Mutating an antibody Fv against a Leptolinea C_GCAxxG_C_C family protein

The target is a C_GCAxxG_C_C family protein from Leptolinea: MNRVEKAIALHNSGFGCAQSVISVFCEELGVDPVIGQKMALGMGGGIGRSGEVCGALSGGVMVLGLKNGVSSMDGEANKTVKEKVYDLDQEFLKEFKERNGAIRCNDILGFDMNDPEARTVAKEKGIFSRVCNGCIQNSVEILEKMITR

The starting Fv is: VH: EVQLQESGPSLVKPSQTLSLTCSVTGDSRLLLGWSWIRKFPGNKLEYMGYITTSGSTFYHPSLKSRISITRDTSKNQHYLQLSSVTTEDTATYYCANRYLDYWGEGTLVTVSA VL: DIVLTQSPATLSVTPGDSVSLSCRASQSITKNLHWYQQKSHESPRLLIKYASQLESGIPSRFSGSGSGTDFTLSINSVETEDFGMYFCQQDIPPRYTFGGGTKLEIK

Predicted complex (target, then binder):
């Protein structure tokens, strides 16, 4: 299975969107996937079901940090790395928004993620698979392009 | 069960505002938001925009300056307004839910002098 | 905007034939591709959601496949009630688009 297929399989088995994205990059980046999954868990549902930043986006930001982020006691070196990583994050966010139409879960889904009645209807209609798996695929594809440059 | 029904004028003059109503009967919670679609002569479908359960709207960019989608939750109704119409706006107009698994019957609107 | 290109524009068949309808997206839409049928004087009816998931109440002779940019609707052994228009639709928020349609008609 390629990365996209693995990420969607993880999401379909119950992992959050951010966990699904970060997990398929962990091996290449030398990161224990369990640690990555623990770090990313709270980013699901647009930060704990608040419907804010999509977990597929925040998981991708974490991947870019893992690939490119190094901190030290040297303040000038830290500033240089931070600016580089922030530029990559902005590029990723722009491409993610162009492909998915928005960056917040509530805007992508079109309803309040924290409304349990709306969630129940959405689950019964398969809306999370229709929408969130697409966001995961887009995030992984953008990241694959960005990390091979 | 849930049903959607469009209503409004069948003939509108150029430069006027087209106004349509979608009336919802049954369990409106199944809809998860509401949208308007139109079908032009020649069978071309255009997604016009939607309104969410929280009242946020999203419009097709080509229509953004002319379109307004609003709702009245107490009447279980949603509205389309399309301003400054031309003969190119002649189409069958459908209301549907956000995810397009429930559709109204459609209403033909002709724009002519 | 994401453009959906359907082909062929018209497909003439005899009942009992098996057919495939194509939908191609101008950029990856993952599996966010849905298929609708519209018969004369009726509203569109959802057939296939999420590229390959058959909607409840739709006959099993309909099936869908594809991901990314290339999608196919298949009808195994066309029946007389299947003639009409078929549209693909993508729903990457906020802008949904439809394909130009394929007319399935009796030969």
């Amino acid at each position: 299975m390629n990365r996209v297929e693995k990420a969607i399989a993880l999401h379909n088995s119950g992992f959050g969107c951010a966990q699904s994205v970060i997990s398929v990059f962990c091996e290449e980046l030398g990161v224990d996937p369990v640690i990555g999954q623990k770090m990313a868990l709270g980013m699901g549902g647009g930060i704990g079901r608040s419907g804010e930043v999509c977990g597929a986006l925040s998981g991708g930001v974490m991947v870019l940090g893992l690939k490119n982020g190094v901190s030290s006691m040297d303040g000038e070196a830290n500033k240089t790395v931070k600016e580089k990583v922030y530029d990559l994050d902005q590029e990723f966010l722009k491409e993610f928004k162009e492909r998915n139409g928005a960056i917040r879960c509530n805007d992508i889904l079109g309803f309040d993620m924290n409304d349990p009645e709306a969630r129940t209807v959405a689950k019964e209609k398969g809306i999370f698979s229709r929408v969130c798996n697409g966001c995961i695929q887009n995030s992984v594809e953008i990241l694959e392009k960005m990390i091979t440059r | 069960e849930v049903q959607l029904q469009e209503s409004g004028p069948s003939l509108v003059k150029p430069s006027q505002t087209l106004s349509l109503t979608c009336s919802v009967t049954g369990d409106s919670r199944l809809l998860l938001g509401w949208s308007w679609i139109r079908k032009f002569p020649g069978n071309k479908l255009e997604y016009m925009g939607y309104i969410t359960t929280s009242g946020s709207t999203f419009y097709h960019p080509s229509l953004k300056s002319r379109i307004s989608i609003t709702r009245d939750t107490s009447k279980n109704q949603h509205y389309l307004q399309l301003s400054s119409v031309t003969t190119e706006d002649t189409a069958t107009y459908y209301c549907a839910n956000r995810y397009l698994d429930y559709w109204g019957e459609g209403t033909l609107v002709t724009v002519s002098a | 905007d994401i453009v959906l290109t359907q082909s062929p524009a018209t497909l003439s068949v005899t009942p009992g034939d098996s057919v495939s309808l194509s939908c191609r997206a101008s950029q990856s839409i993952t599996k966010n591709l849905h298929w609708y049928q519209q018969k004369s004087h009726e509203s569109p009816r959802l057939l296939i959601k999420y590229a390959s998931q058959l909607e409840s109440g739709i006959p099993s002779r309909f099936s869908g496949s594809g991901s990314g940019t290339d999608f196919t609707l298949s009808i195994n052994s066309v029946e007389t009630e299947d003639f009409g228009m078929y549209f693909c639709q993508q729903d990457i928020p906020p802008r949904y688009t439809f394909g130009g349609g394929t007319k399935l008609e009796i030969k």

All structures and binding effects described here are computed predictions, not measurements.

1. The first mutant combines VH Tyr99Lys/Tyr102Ile with VL Pro93Leu (numbering is sequential along each chain, and residues without VH or VL are the target's). VH Tyr99 hydrogen-bonds to the Leu109 backbone and lies against Ile127 and Val131, VH Tyr102 grazes Lys125, and VL Pro93 rests on Ile108. The mutant ranks lower than the starting design, which remains the incumbent. No reliable pose emerges. Placing a charge beside hydrophobic residues is a plausible cost, but the three mutations cannot be separated.

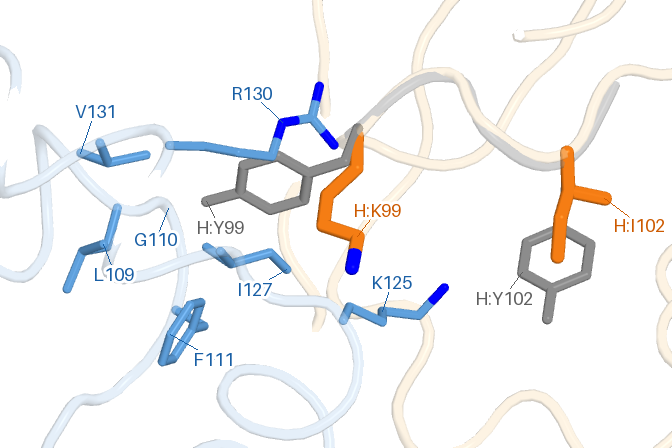
VH Tyr99Lys/Tyr102Ile overlaid on the starting pose near Leu109, Lys125, Ile127 and Val131, with old side chains gray, new ones orange and target residues blue. These views use one predicted model apiece and draw its polar contacts as dashes; some don't hold up in repeat predictions, and the text doesn't count them.

2. VL Tyr50Phe removes the hydroxyl from a ring that leans on Arg130. It ranks lower, and the complex cannot be modelled with confidence. Since the ring is retained, the hydroxyl may have a polar role, although the starting contacts show none.

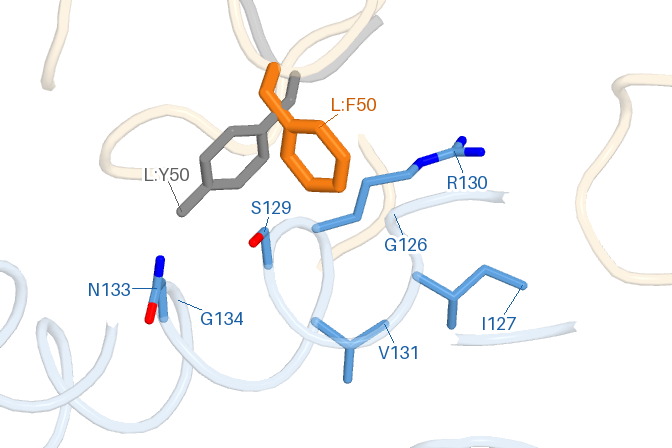
VL Tyr50Phe overlaid on the starting pose beside Ser129, Arg130 and Asn133.

3. VH Tyr102Trp enlarges a residue that only brushes Lys125. This mutant ranks lower than the incumbent and has no dependable pose. The indole may be too bulky here, though so light a contact explains little.

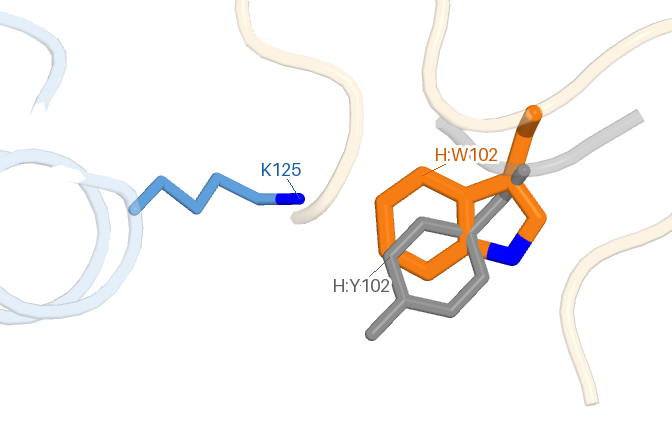
VH Tyr102Trp next to Lys125.

4. VH Leu30Arg comes with VL Tyr50Phe/Asp91Asn. VH Leu30 just reaches Val121 and Lys125, while VL Tyr50 lies against Arg130 and VL Asp91 forms a salt bridge with it. The combination ranks lower. Its placement is uncertain, but neutralizing Arg130's partner and adding positive charge near Lys125 could both hurt. VL Tyr50Phe already ranks lower alone, so neither idea is established.

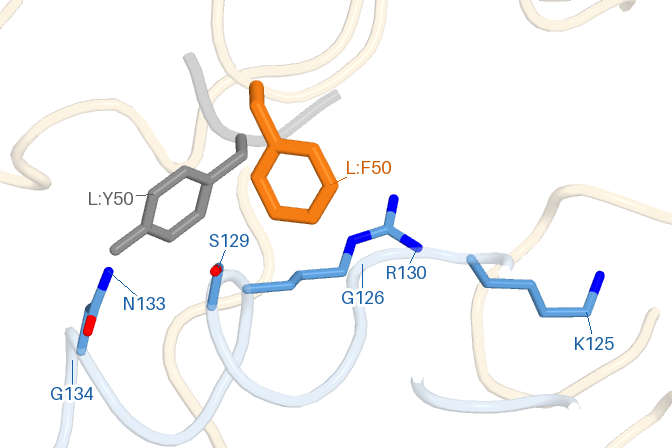
VL Tyr50Phe with Ser129, Arg130 and Asn133.

5. VL Pro93Ile replaces the CDR-L3 proline that sits on Ile108. The mutant ranks far higher and becomes the incumbent. The isoleucine itself only skims Arg99 and Asn138, but its neighbor VL Ile92 now settles against Gly134 and Gln137. Meanwhile VL Pro94 leaves Gly101, and VL Thr30 leaves Gln137. Removing proline's backbone constraint probably lets the loop seat differently, which may matter more than the new side chain's own contacts.

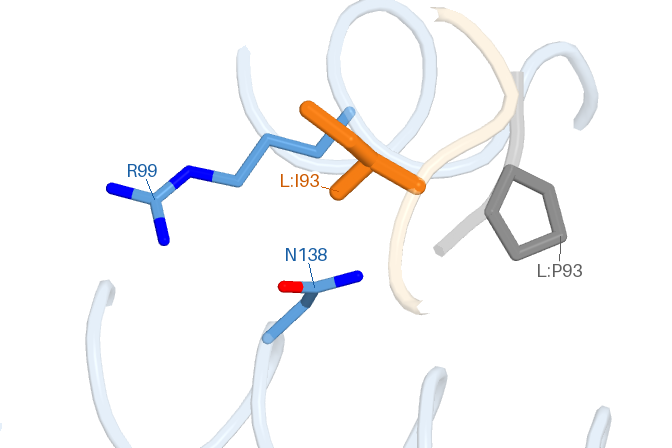
VL Pro93Ile near Arg99 and Asn138, with the earlier binder overlaid on the mutant's pose.

6. VL Thr30Val exchanges a hydroxyl for a methyl on a CDR-L1 residue that now touches Ile8. The result ranks lower. Valine keeps Ile8 and adds contact with Gln137, so lost packing is not the evident cause. The two side chains are nearly the same size, suggesting that a polar group better suits the neighboring glutamine amide.

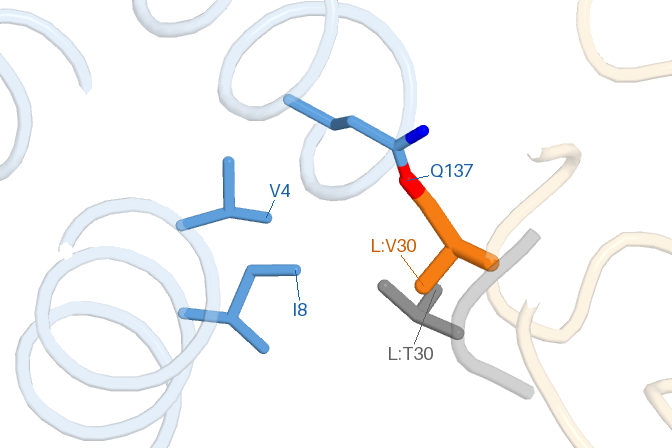
VL Thr30Val among Val4, Ile8 and Gln137.

7. VH Phe58Gln is paired with VL Ile92Ser/Ile93Val. In the incumbent, VH Phe58 grazes Gly101, VL Ile92 covers Gly134 and Gln137, and VL Ile93 lightly meets Arg99 and Asn138. This mutant ranks lower. VH Gln58 and VL Val93 sit more closely on Gly101 and Arg99, respectively, but VL Ser92 only brushes Arg99 and Asn138, and VL Thr30 loses Ile8. The loss of hydrophobic packing at VL 92 may outweigh the gains, though it is not tested alone.

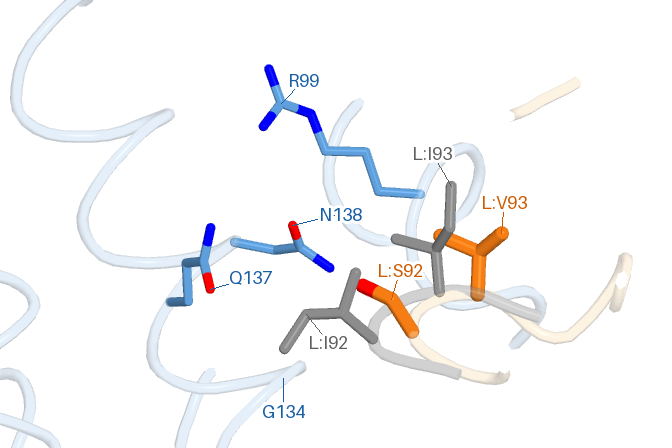
VL Ile92Ser/Ile93Val facing Arg99, Gly134, Gln137 and Asn138.

8. VH Thr52Gln/Phe58Thr joins VL Thr30Leu. VH Thr52 rests on Gly110, VH Phe58 just reaches Gly101, and VL Thr30 contacts Ile8. Together they rank far lower. Yet VH Gln52 hydrogen-bonds to the backbones of Asp107 and Gly110, VH Thr58 still grazes Gly101, and VL Leu30 spreads over Ile8, Asn133 and Gln137. VL Ile92 does lose Gln137, perhaps displaced by the leucine, but the contacts do not account for so large a drop.

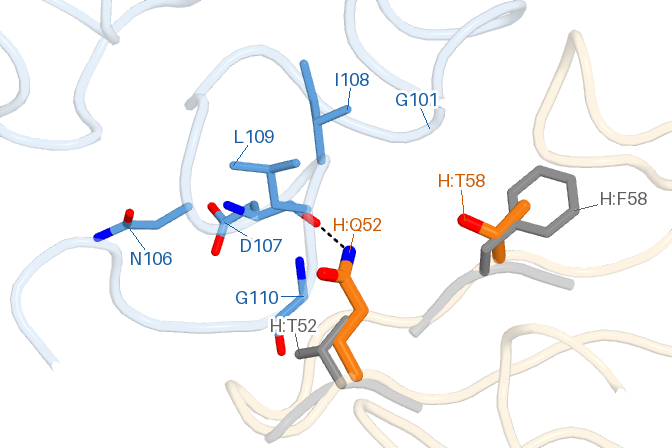
VH Thr52Gln/Phe58Thr alongside Gly101, Asp107 and Gly110.

9. VH Leu32Ala shortens the CDR-H1 side chain nestled among Phe111, Ala118, Val121 and Ala122. It ranks far lower, with no trustworthy model of the complex. A lone methyl presumably cannot cover this hydrophobic patch, which points to VH 32 as an anchor.

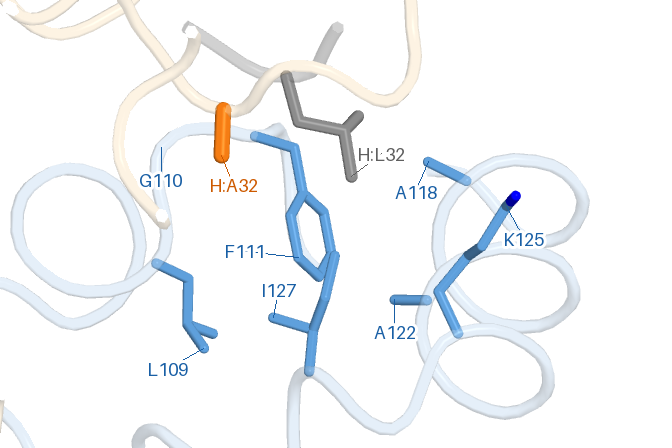
VH Leu32Ala opposite Phe111, Ala118 and Ala122.

10. VH Tyr102Phe takes the hydroxyl off the ring that skims Lys125. The mutant ranks about level with the incumbent and is not carried forward. Phenylalanine makes the same glancing contact, and elsewhere VL Thr30 gains a hydrogen bond to Gln137. The VH 102 hydroxyl appears dispensable.

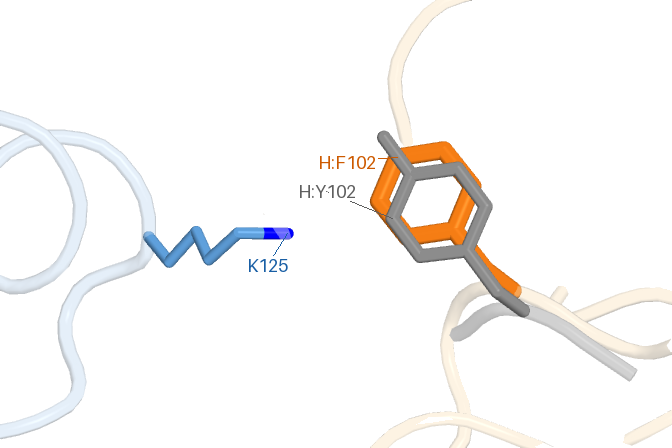
VH Tyr102Phe beside Lys125.

11. VL Pro94Ala replaces the CDR-L3 proline now lying against Asn100. This mutant ranks far higher and takes over as the incumbent. Alanine keeps the Asn100 contact and adds a main-chain hydrogen bond to the Arg99 backbone. Proline has no amide hydrogen to donate, so supplying one is a likely reason for the gain. VL Thr30 also bonds to Gln137, but that bond appears in mutant 10 without evident benefit.

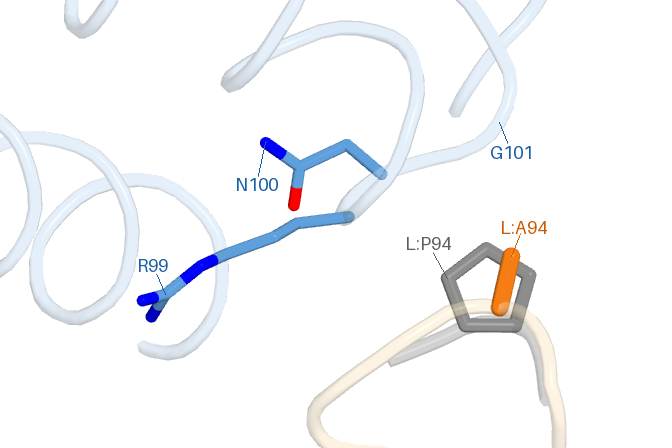
VL Pro94Ala with Arg99, Asn100 and Gly101.

12. VH Tyr99Phe accompanies VL Ile93Phe/Ala94Gly. VH Tyr99 bonds to the Leu109 backbone while touching Ile127 and Val131, VL Ile93 leans on Arg99, and VL Ala94 engages Arg99 and Asn100. The set ranks far lower. VH Phe99 keeps its hydrophobic neighbors and adds packing and a backbone hydrogen bond to Arg130, but loses the Leu109 bond. VL Phe93 contacts Arg99 and Asn138, VL Gly94 holds the Arg99 bond but gives up Asn100, and VH Arg29 no longer packs against Glu117. The missing hydroxyl and glycine's flexibility are both plausible causes.

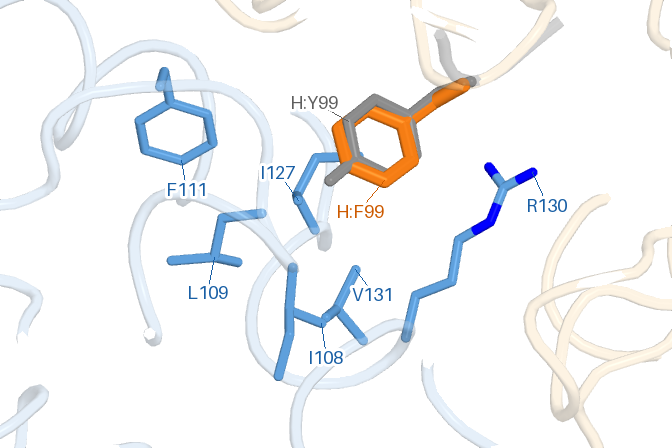
VH Tyr99Phe amid Leu109, Ile127, Arg130 and Val131.

13. VH Thr53Tyr alters a CDR-H2 residue that touches Phe111 and hydrogen-bonds to the Gly110 backbone through both its main chain and its side chain. It ranks lower. Tyrosine finds no lasting contact and VH Leu32 loses Ala118, although VH Ser54 gains a bond to Asp107 and VH Tyr99 engages Arg130. The long aromatic side chain probably cannot place its hydroxyl where threonine does, close against the target loop.

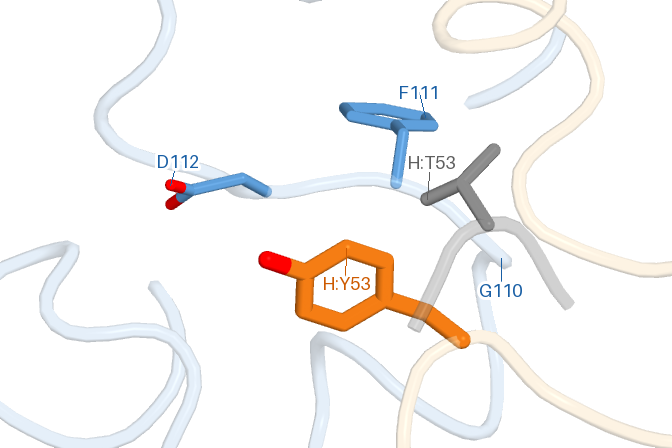
VH Thr53Tyr near Gly110, Phe111 and Asp112.

14. VH Leu32Phe is combined with VL Ile92Val/Tyr96Ala. VH Leu32 occupies the patch of Phe111, Ala118, Val121 and Ala122. VL Ile92 contacts Gly134 and Gln137 and bonds through its backbone to Asn138, while VL Tyr96 has no persistent target partner. The mutant ranks higher and is the new incumbent. VH Phe32 covers the same patch and extends to Ile127, VL Val92 keeps only the Asn138 bond, and VL Ala96 remains unengaged. VH Leu30 gains packing on Glu117 and Ala118 as VH Arg29 loses its own on Glu117. The Asp107 hydrogen bond passes from VH Ser56 to VH Ser54, and VH Thr53 loses its main-chain bond to Gly110. Fuller coverage of the patch would fit the alanine result, but no mutation here can be credited alone.

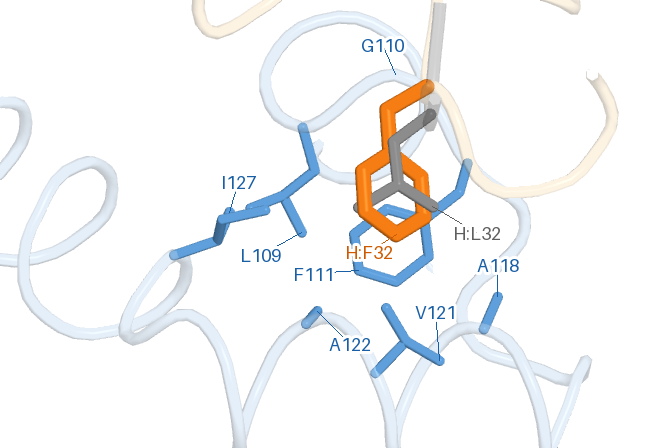
VH Leu32Phe against Phe111, Ala118, Val121, Ala122 and Ile127.

15. VH Tyr99Ala goes with VL Ile29Asp/Asp91Glu. VH Tyr99 bonds to the Leu109 backbone and lies across Ile127, Arg130 and Val131, VL Ile29 grazes Gln137, and VL Asp91 pairs with Arg130. This combination ranks far lower and cannot be placed reliably. Losing the aromatic ring is a likely cause, though the added charge or the longer acid at the salt bridge could contribute.

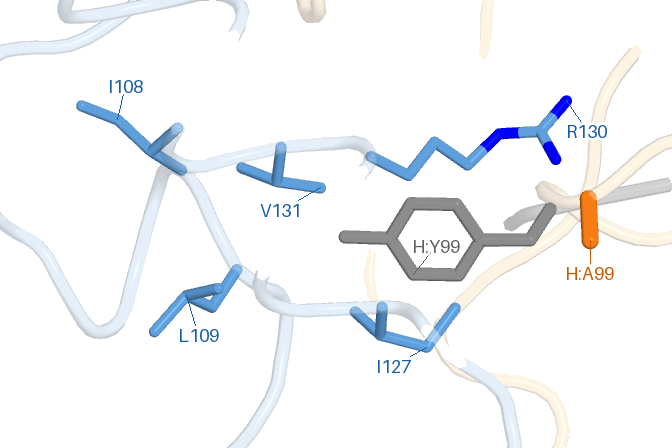
VH Tyr99Ala with Leu109, Ile127, Arg130 and Val131.

The best design is mutant 14, which carries VH Leu32Phe and VL Ile92Val/Pro93Ile/Pro94Ala/Tyr96Ala. It ranks far higher than the start and has a confidently predicted interface.

Its sequence is: VH: EVQLQESGPSLVKPSQTLSLTCSVTGDSRLLFGWSWIRKFPGNKLEYMGYITTSGSTFYHPSLKSRISITRDTSKNQHYLQLSSVTTEDTATYYCANRYLDYWGEGTLVTVSA VL: DIVLTQSPATLSVTPGDSVSLSCRASQSITKNLHWYQQKSHESPRLLIKYASQLESGIPSRFSGSGSGTDFTLSINSVETEDFGMYFCQQDVIARATFGGGTKLEIK

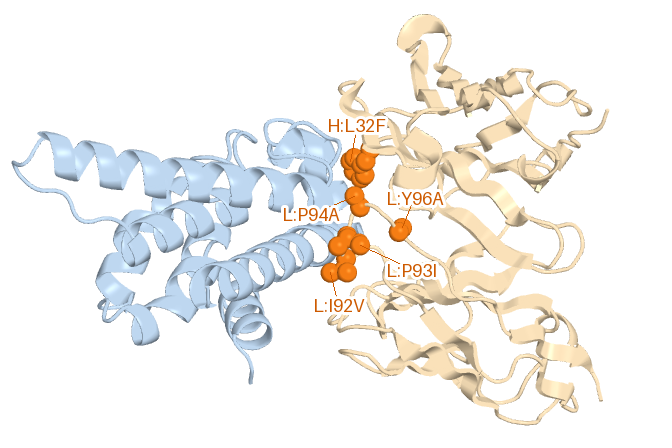
The whole final complex, with the target pale blue, the binder pale orange and side chains that differ from the start as orange spheres.

Against this target, the predictions favor a large hydrophobic residue at VH 32, leucine or phenylalanine, over the patch around Phe111 and Val121. They also favor tyrosine at VH 99, whose ring covers Ile127 and Val131 while its hydroxyl reaches the Leu109 backbone. Every mutant replacing it ranks lower, though each carries other mutations. In CDR-L3, the clearest gains come from exchanging prolines for isoleucine at VL 93 and alanine at VL 94, where the main chain can pair with Arg99.

Around these positions, the favored model is largely polar. Arg130 is held by VL Asn32, VL His34, VL Tyr50 and the short acid VL Asp91, with VL Tyr50 also hydrogen-bonding to Asn133. Small hydroxyl-bearing threonines suit VL 30 beside Gln137 and VH 53 beside Gly110. VH Arg29 and VH Asp101 form salt bridges with Glu117 and Lys125, and VH Arg98 bonds to the Ile108 backbone, although no mutant tests these three.

The predictions argue against trimming VH 32 to alanine, removing the hydroxyls at VL 30 or VL 50, and adding bulk at VH 53 or VH 102. Extra contacts alone are a poor guide to predicted affinity, since several mutants gain them and still rank lower.